Researcher: The surface our three-helix minibinder covers combines helical faces, a neighbouring loop and the C-terminal tail of the target, a bacterial mitomycin resistance protein.

The target sequence is: MNPAKVDRKHLLHLTDLPNVGPACEKDLQRIGIRVAAQLRGRDAYDMYAQLCLRTGVLHDPCVIDVFLSITRFMQGEAPRPWWAFSAERKATLASEAPLSLG

The starting binder is: GDAELRRILRPEVRFAIKEYFRLDRKYREEGPEGFTEADRRRTAQAMTNIRIALELLAIPHGSEHRAAIVAAVREMRRKRAAQ

Modelled complex:
Amino acid sequence: MNPAKVDRKHLLHLTDLPNVGPACEKDLQRIGIRVAAQLRGRDAYDMYAQLCLRTGVLHDPCVIDVFLSITRFMQGEAPRPWWAFSAERKATLASEAPLSLG
Amino acid sequence: GDAELRRILRPEVRFAIKEYFRLDRKYREEGPEGFTEADRRRTAQAMTNIRIALELLAIPHGSEHRAAIVAAVREMRRKRAAQ
């Protein structure tokens, strides 16, 4: 749904989520997400990796941005267009050096 | 607890995503003929590492599992460096 039209009180279908169309709904179902409430506590990068594993293909990076937008929305943030997350995604992936394990 | 172990595992997922993007870019720029057998092995290792990390993230862990998870992450990193 267009983020400007999202109503937090009326999340009956996955397509009521910001940036989620029929194709994204299918992708969410492929990774076991059938209702918006199942996004709580999920990590967008884990969801993206799971989608790639289950479909056997590398998906477009903007799929991560859509997943960031819906997980943040379910955490209580205002609905935003997916491209608002692209800079954060690029910074996060660029900074992932292996951590010391102690 | 689980929060500490997630902090150990999630960077492995994100690193594997970065590796996928690097290999995909190489494939697009150099074509199938420029994609070496070593590149195919690196791709397969990234898929394996994601699977292991996601499987470990999917089950609850107490602090008693920390050493086993750290050992699994060290092995994933060792195999990646040996590519």

Modeller: The structures, and every verdict on whether a mutation strengthens, weakens or maintains binding, are computed rather than measured.

Researcher: Binder P11, in helix 1, rests against L99 in the target's tail. What does P11->S do?

Modeller: It is predicted to improve binding greatly, giving the best design so far. Serine keeps the L99 contact and hydrogen-bonds to target E96 and the A97 backbone. Binder R14 switches its salt bridge from target D43 to E96, and binder I8 and F15 gain tail contacts. Binder R10 loses its bridge to D43, and binder V70 leaves target L101. A small hydrogen-bond donor probably suits the tail better than proline, which cannot donate.

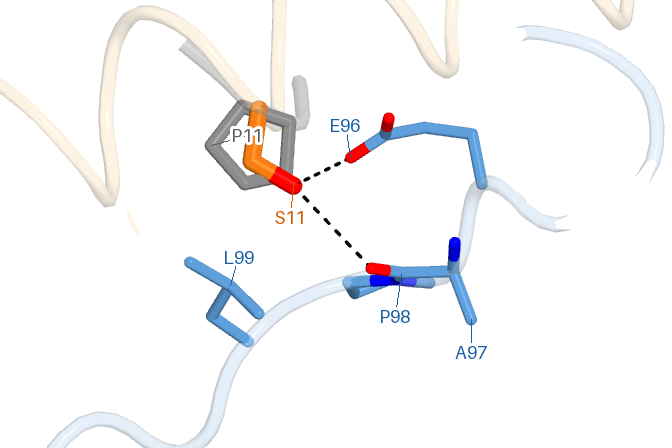
P11->S beside target E96 to L99, with the old side chain gray, the new one orange and target residues blue. Only one of the repeated predictions is pictured each time, with dashes for its possible hydrogen bonds; a bond that most other predictions lack is treated as absent in the text.

Researcher: Further along helix 1, K18 lies against target L93 and A94 and hydrogen-bonds to the backbone of A94 and E96. How does K18->R fare?

Modeller: Predicted binding is about the same, so lysine stays. Arginine touches only L93, bonding to its backbone. One flexible, positive side chain apparently substitutes for another.

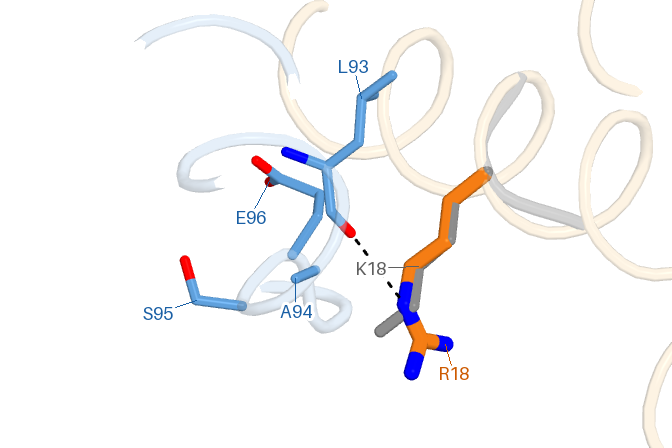
K18->R beside target L93 to E96.

Researcher: Binder S11 touches target E96, A97 and L99. What about S11->R?

Modeller: That is predicted to impair binding, and serine remains. Arginine stretches along target E96 to L99, forms a salt bridge with E96 and keeps the A97 bond, while binder K18 stops packing against target A94. The longer side chain may unsettle the tail despite touching more of it.

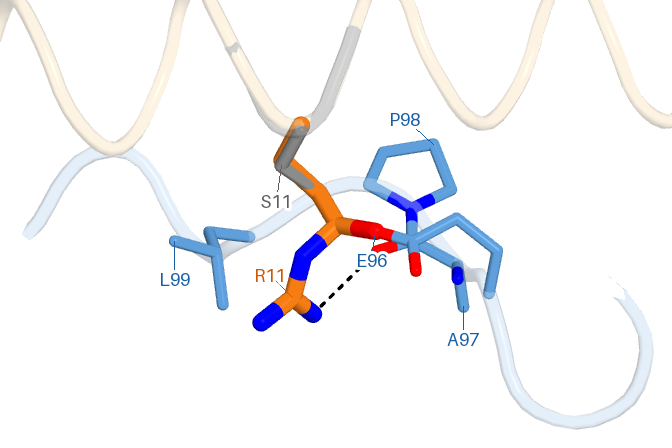
S11->R with target E96 to L99.

Researcher: In binder helix 3, V73 meets target L101. What happens with V73->L?

Modeller: The mutation is predicted to impair binding severely and is dropped. Leucine has no lasting target contact. Binder R7 and I8 lose target L99, and I8 also loses L101, although binder K18 and A81 gain tail contacts. The larger side chain may displace the tail's end.

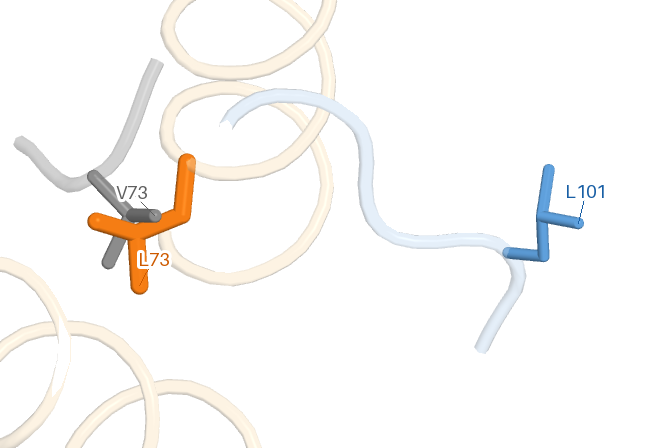
V73->L near target L101.

Researcher: Back to binder K18, beside target L93, A94 and E96. What does K18->F give?

Modeller: It is predicted to impair binding greatly, so lysine is retained. Phenylalanine still touches L93 and A94, without the backbone bonds. A bulky, rigid ring may fit poorly at the end of this target helix, but the contacts don't settle the cause.

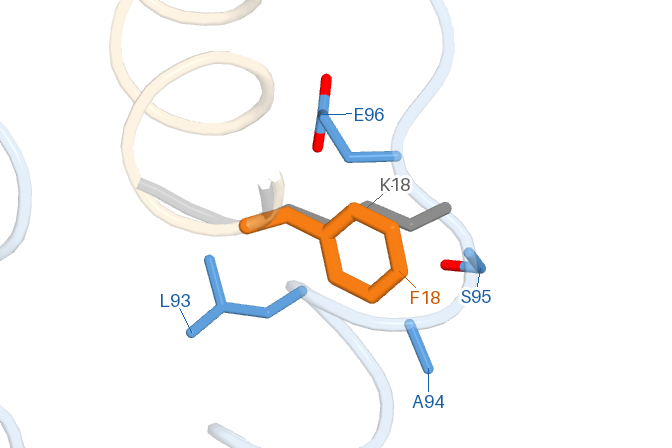
K18->F alongside target L93 to E96.

Researcher: D24, in binder helix 1, leans on L58 in the target's loop. And D24->A?

Modeller: Binding is predicted to hold steady, and aspartate stays. Alanine hardly reaches L58, suggesting that this contact contributes little.

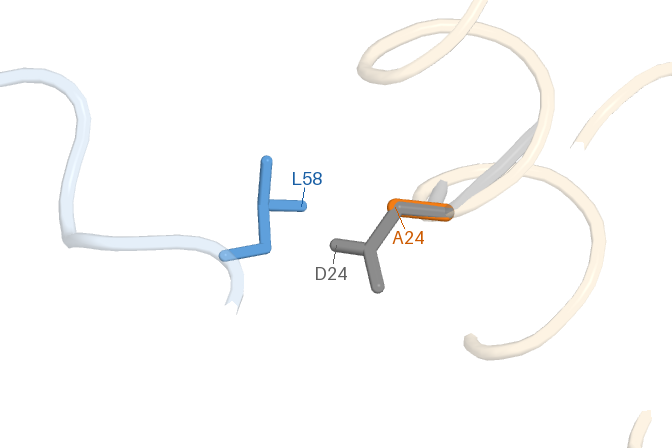
D24->A near target L58.

Researcher: Binder Y20, a turn away, also rests on target L58. How does Y20->L compare?

Modeller: Leucine is predicted to improve binding and joins S11 in the best design so far. It still touches L58. Elsewhere, binder R77 gains packing against target P98 and L101, and binder R7 loses target L99. A compact aliphatic side chain may fit L58 better, though the local contacts don't explain the gain.

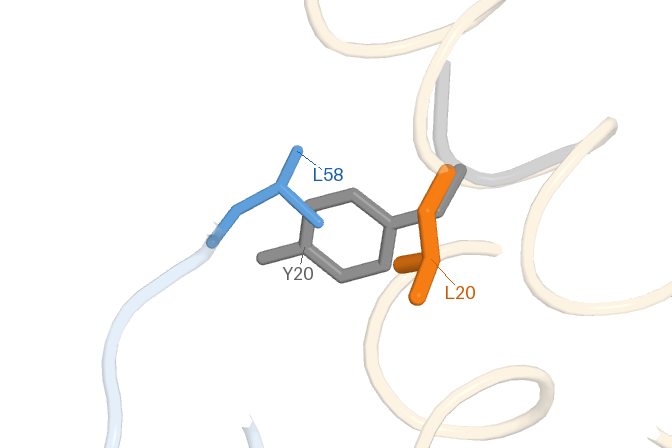
Y20->L against target L58.

Researcher: On that design, helix 1's R14 touches target Y45 and forms a salt bridge with E96. What about R14->K?

Modeller: Little changes in predicted binding, so arginine remains. Lysine contacts target Y45, T92 and E96 without the bridge, which therefore seems dispensable.

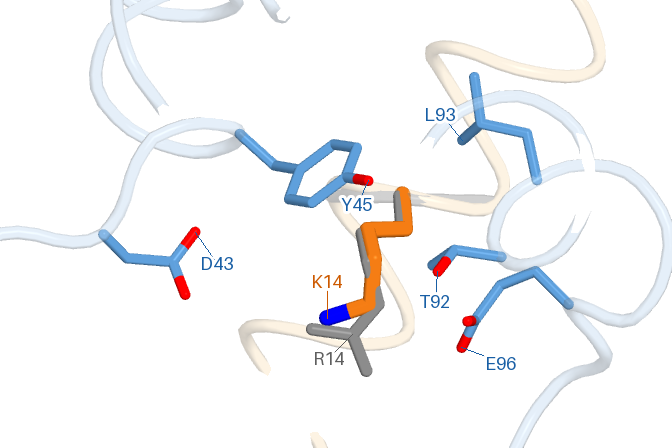
R14->K among target Y45, T92 and E96.

Researcher: Its neighbour F15 covers target E96, A97 and P98. What does F15->R do?

Modeller: It is predicted to preserve binding and isn't carried forward. Arginine keeps only P98, while binder R66 gains a hydrogen bond to the target's L101 backbone. Either that compensates or the ring adds little.

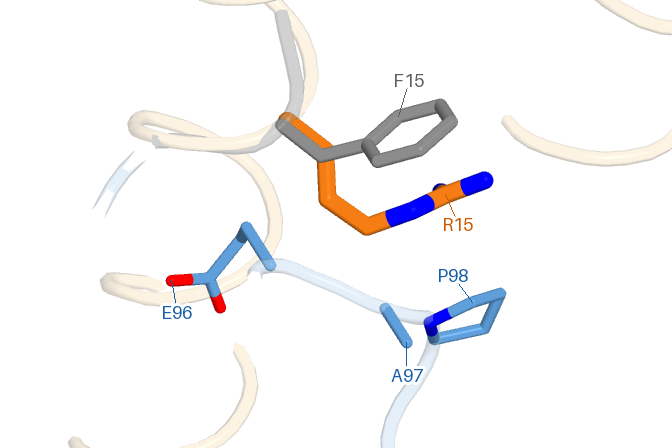
F15->R beside target E96, A97 and P98.

Researcher: Earlier in helix 1, R10 bonds to the target's G41 backbone, touches D43 and forms a salt bridge with D46. And R10->H?

Modeller: Predicted binding is similar, and arginine stays. Histidine still touches D43 and hydrogen-bonds to D46, so a polar partner may be enough for this acidic patch.

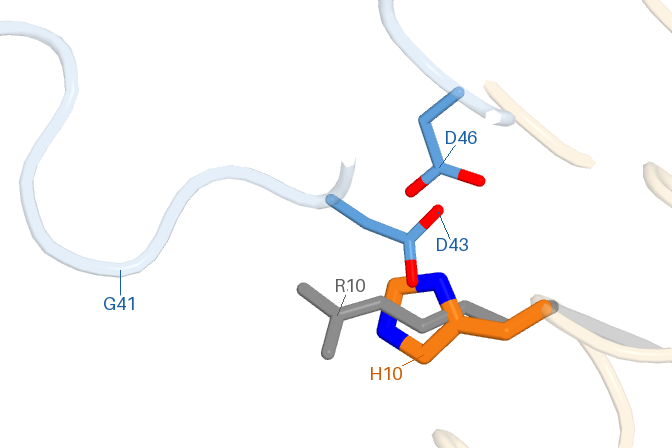
R10->H with target G41, D43 and D46.

Researcher: Binder K18 now bonds to the backbone of target L93, A94 and E96, resting against L93 and A94. What happens with K18->A?

Modeller: No real change in binding is predicted, and lysine remains. Alanine touches only L93, and binder R77 loses target L101. The backbone bonds look optional, so phenylalanine's problem is more likely its rigid bulk.

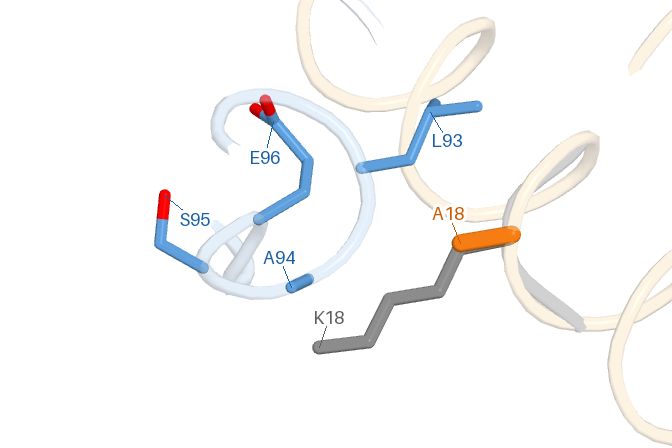
K18->A near target L93 to E96.

Researcher: Next to it, binder I17 sits against target Y45, Y48 and L93. How does I17->L fare?

Modeller: Modelled binding stays level, so isoleucine is kept. Leucine holds both tyrosines and trades L93 for target A49, while binder M47 loses target C52. This hydrophobic patch seems to accept either shape.

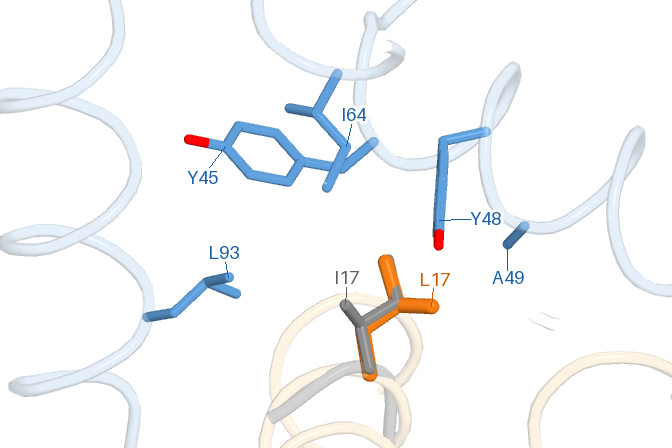
I17->L among target Y45, Y48, A49 and L93.

Researcher: R74, in binder helix 3, lies against target L101. What about R74->M?

Modeller: The trial leaves predicted binding much as it is, and arginine stays. Methionine also touches L101, suggesting that the contact relies on arginine's nonpolar stem rather than its charge.

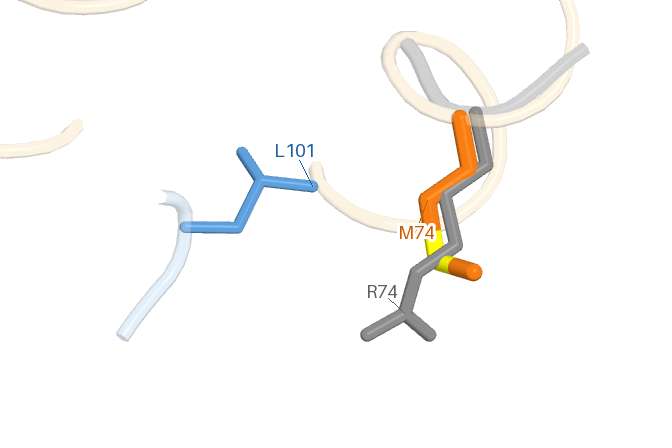
R74->M beside target L101.

Researcher: Helix 1's F21 nestles among target Y48, L58, P61, I64 and L93. What does F21->Y do?

Modeller: It is predicted to maintain binding, and phenylalanine remains. Tyrosine keeps those contacts and adds a hydrogen bond to Y48, which may only repay the cost of taking its hydroxyl out of water.

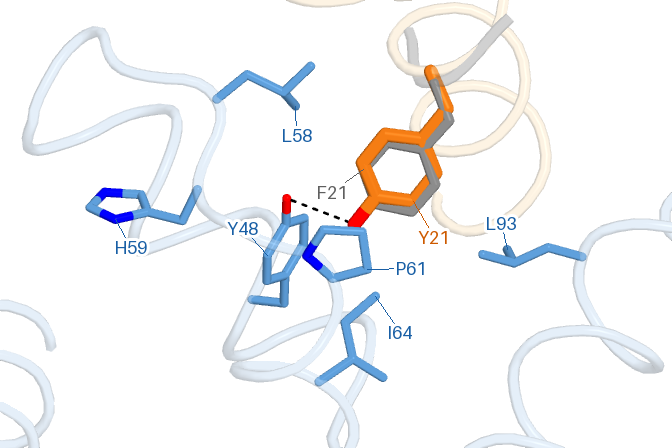
F21->Y among target Y48, L58, P61, I64 and L93.

Researcher: Binder F15 still covers target E96, A97 and P98. And F15->H?

Modeller: Expected binding hardly moves, so phenylalanine stays. Histidine only grazes E96 and P98. Together with the arginine variant, that suggests close packing here is unnecessary.

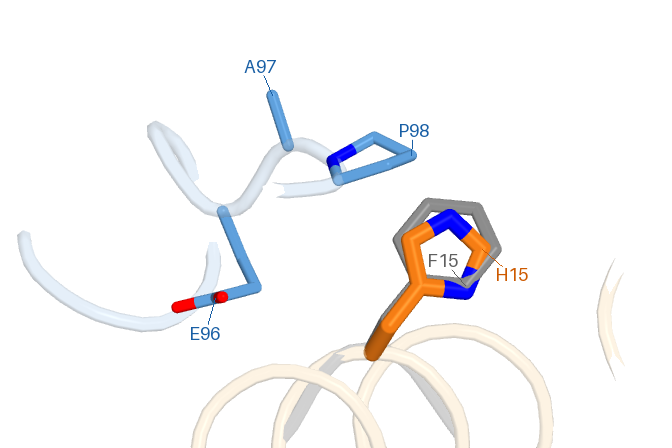
F15->H near target E96, A97 and P98.

Researcher: In binder helix 2, L54 contacts D46, A49 and Q50 on a target helix. How does L54->Y compare?

Modeller: Tyrosine is predicted to impair binding and is discarded. It keeps those contacts, reaches target L53 and hydrogen-bonds to D46. However, binder R10, I17 and M47 lose packing against target D43, Y45 and L53, respectively. The large ring may wedge the surfaces apart.

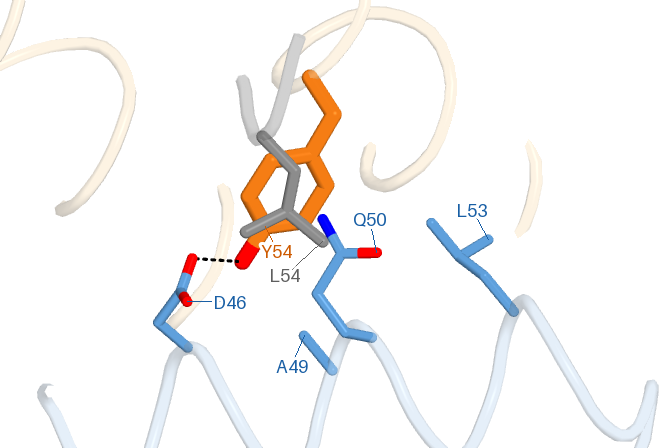
L54->Y against target D46, A49, Q50 and L53.

Researcher: M47, on the same binder helix, touches target C52 and L53. What about M47->Y?

Modeller: Binding is predicted to be comparable, and methionine stays. Tyrosine touches the same residues, so there seems to be room for a ring but no benefit.

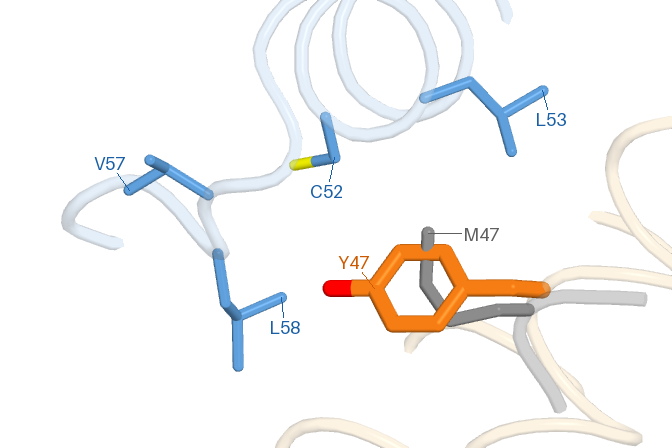
M47->Y beside target C52 and L53.

Researcher: Return to binder F21, among target Y48, L58, P61, I64 and L93. What does F21->H give?

Modeller: About the same predicted binding, so phenylalanine is retained. Histidine keeps Y48, L58 and P61, loses I64 and L93, and hydrogen-bonds to Y48. That bond may offset the smaller ring's reduced reach.

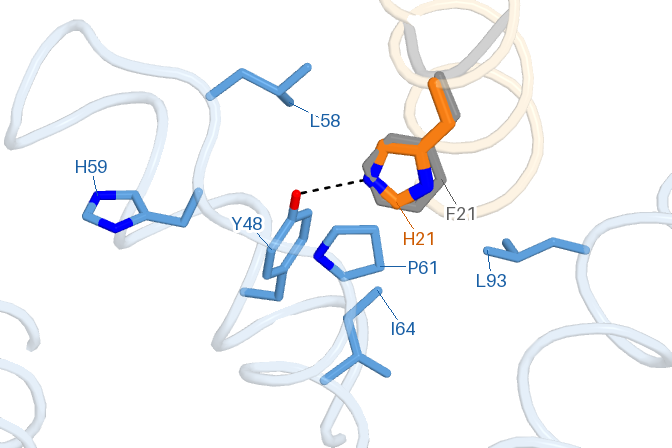
F21->H with target Y48, L58, P61, I64 and L93.

Researcher: Helix 3's R77 lies along target P98 and L101 and hydrogen-bonds to the L99 backbone. What happens with R77->L?

Modeller: This is predicted to impair binding, so arginine stays. Leucine keeps only L101, although binder R80 picks up target P98. Arginine's reach and backbone bond probably help secure the tail.

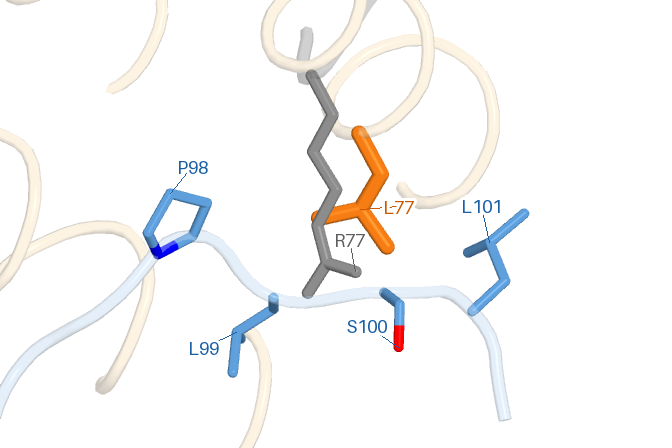
R77->L beside target P98 to L101.

Researcher: Which design is best overall?

Modeller: The one carrying P11->S and Y20->L. It is predicted to bind far better than the start, with a confidently modelled interface.

Its sequence is: GDAELRRILRSEVRFAIKELFRLDRKYREEGPEGFTEADRRRTAQAMTNIRIALELLAIPHGSEHRAAIVAAVREMRRKRAAQ

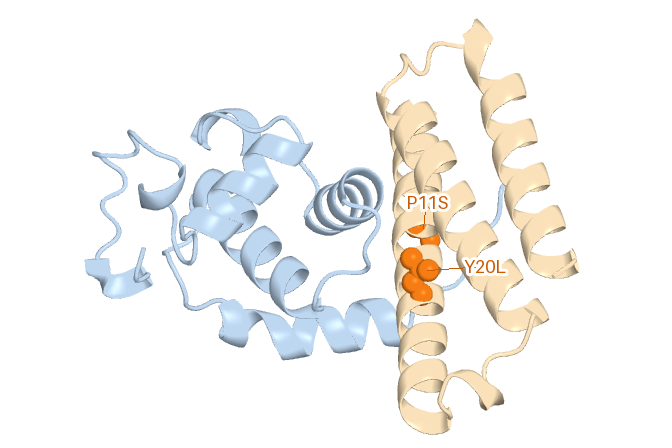
The final complex, with the target pale blue, the binder pale orange and the side chains from P11->S and Y20->L as orange spheres.

Researcher: What does this target want from a binder?

Modeller: The predictions favor a close fit around its tail: a small hydrogen-bond donor at binder position 11, compact valine at 73 with I8 beside target L101, and arginine at 77 reaching the tail's backbone.

Across the target's helices and loop, they favor aliphatic side chains at binder 17, 20 and 54, with leucine preferred to tyrosine at both 20 and 54. Each ring tried at 21 serves, and a polar side chain at 10 suits the acidic patch. Binder positions 14, 15, 24, 47 and 74 tolerate the mutations tried.

They disfavor extra bulk as arginine at 11, phenylalanine at 18, tyrosine at 54 or leucine at 73, and also a shorter, nonpolar leucine at 77. Added local contacts can accompany weaker predicted binding, so a side chain should fit without disturbing the contacts around it.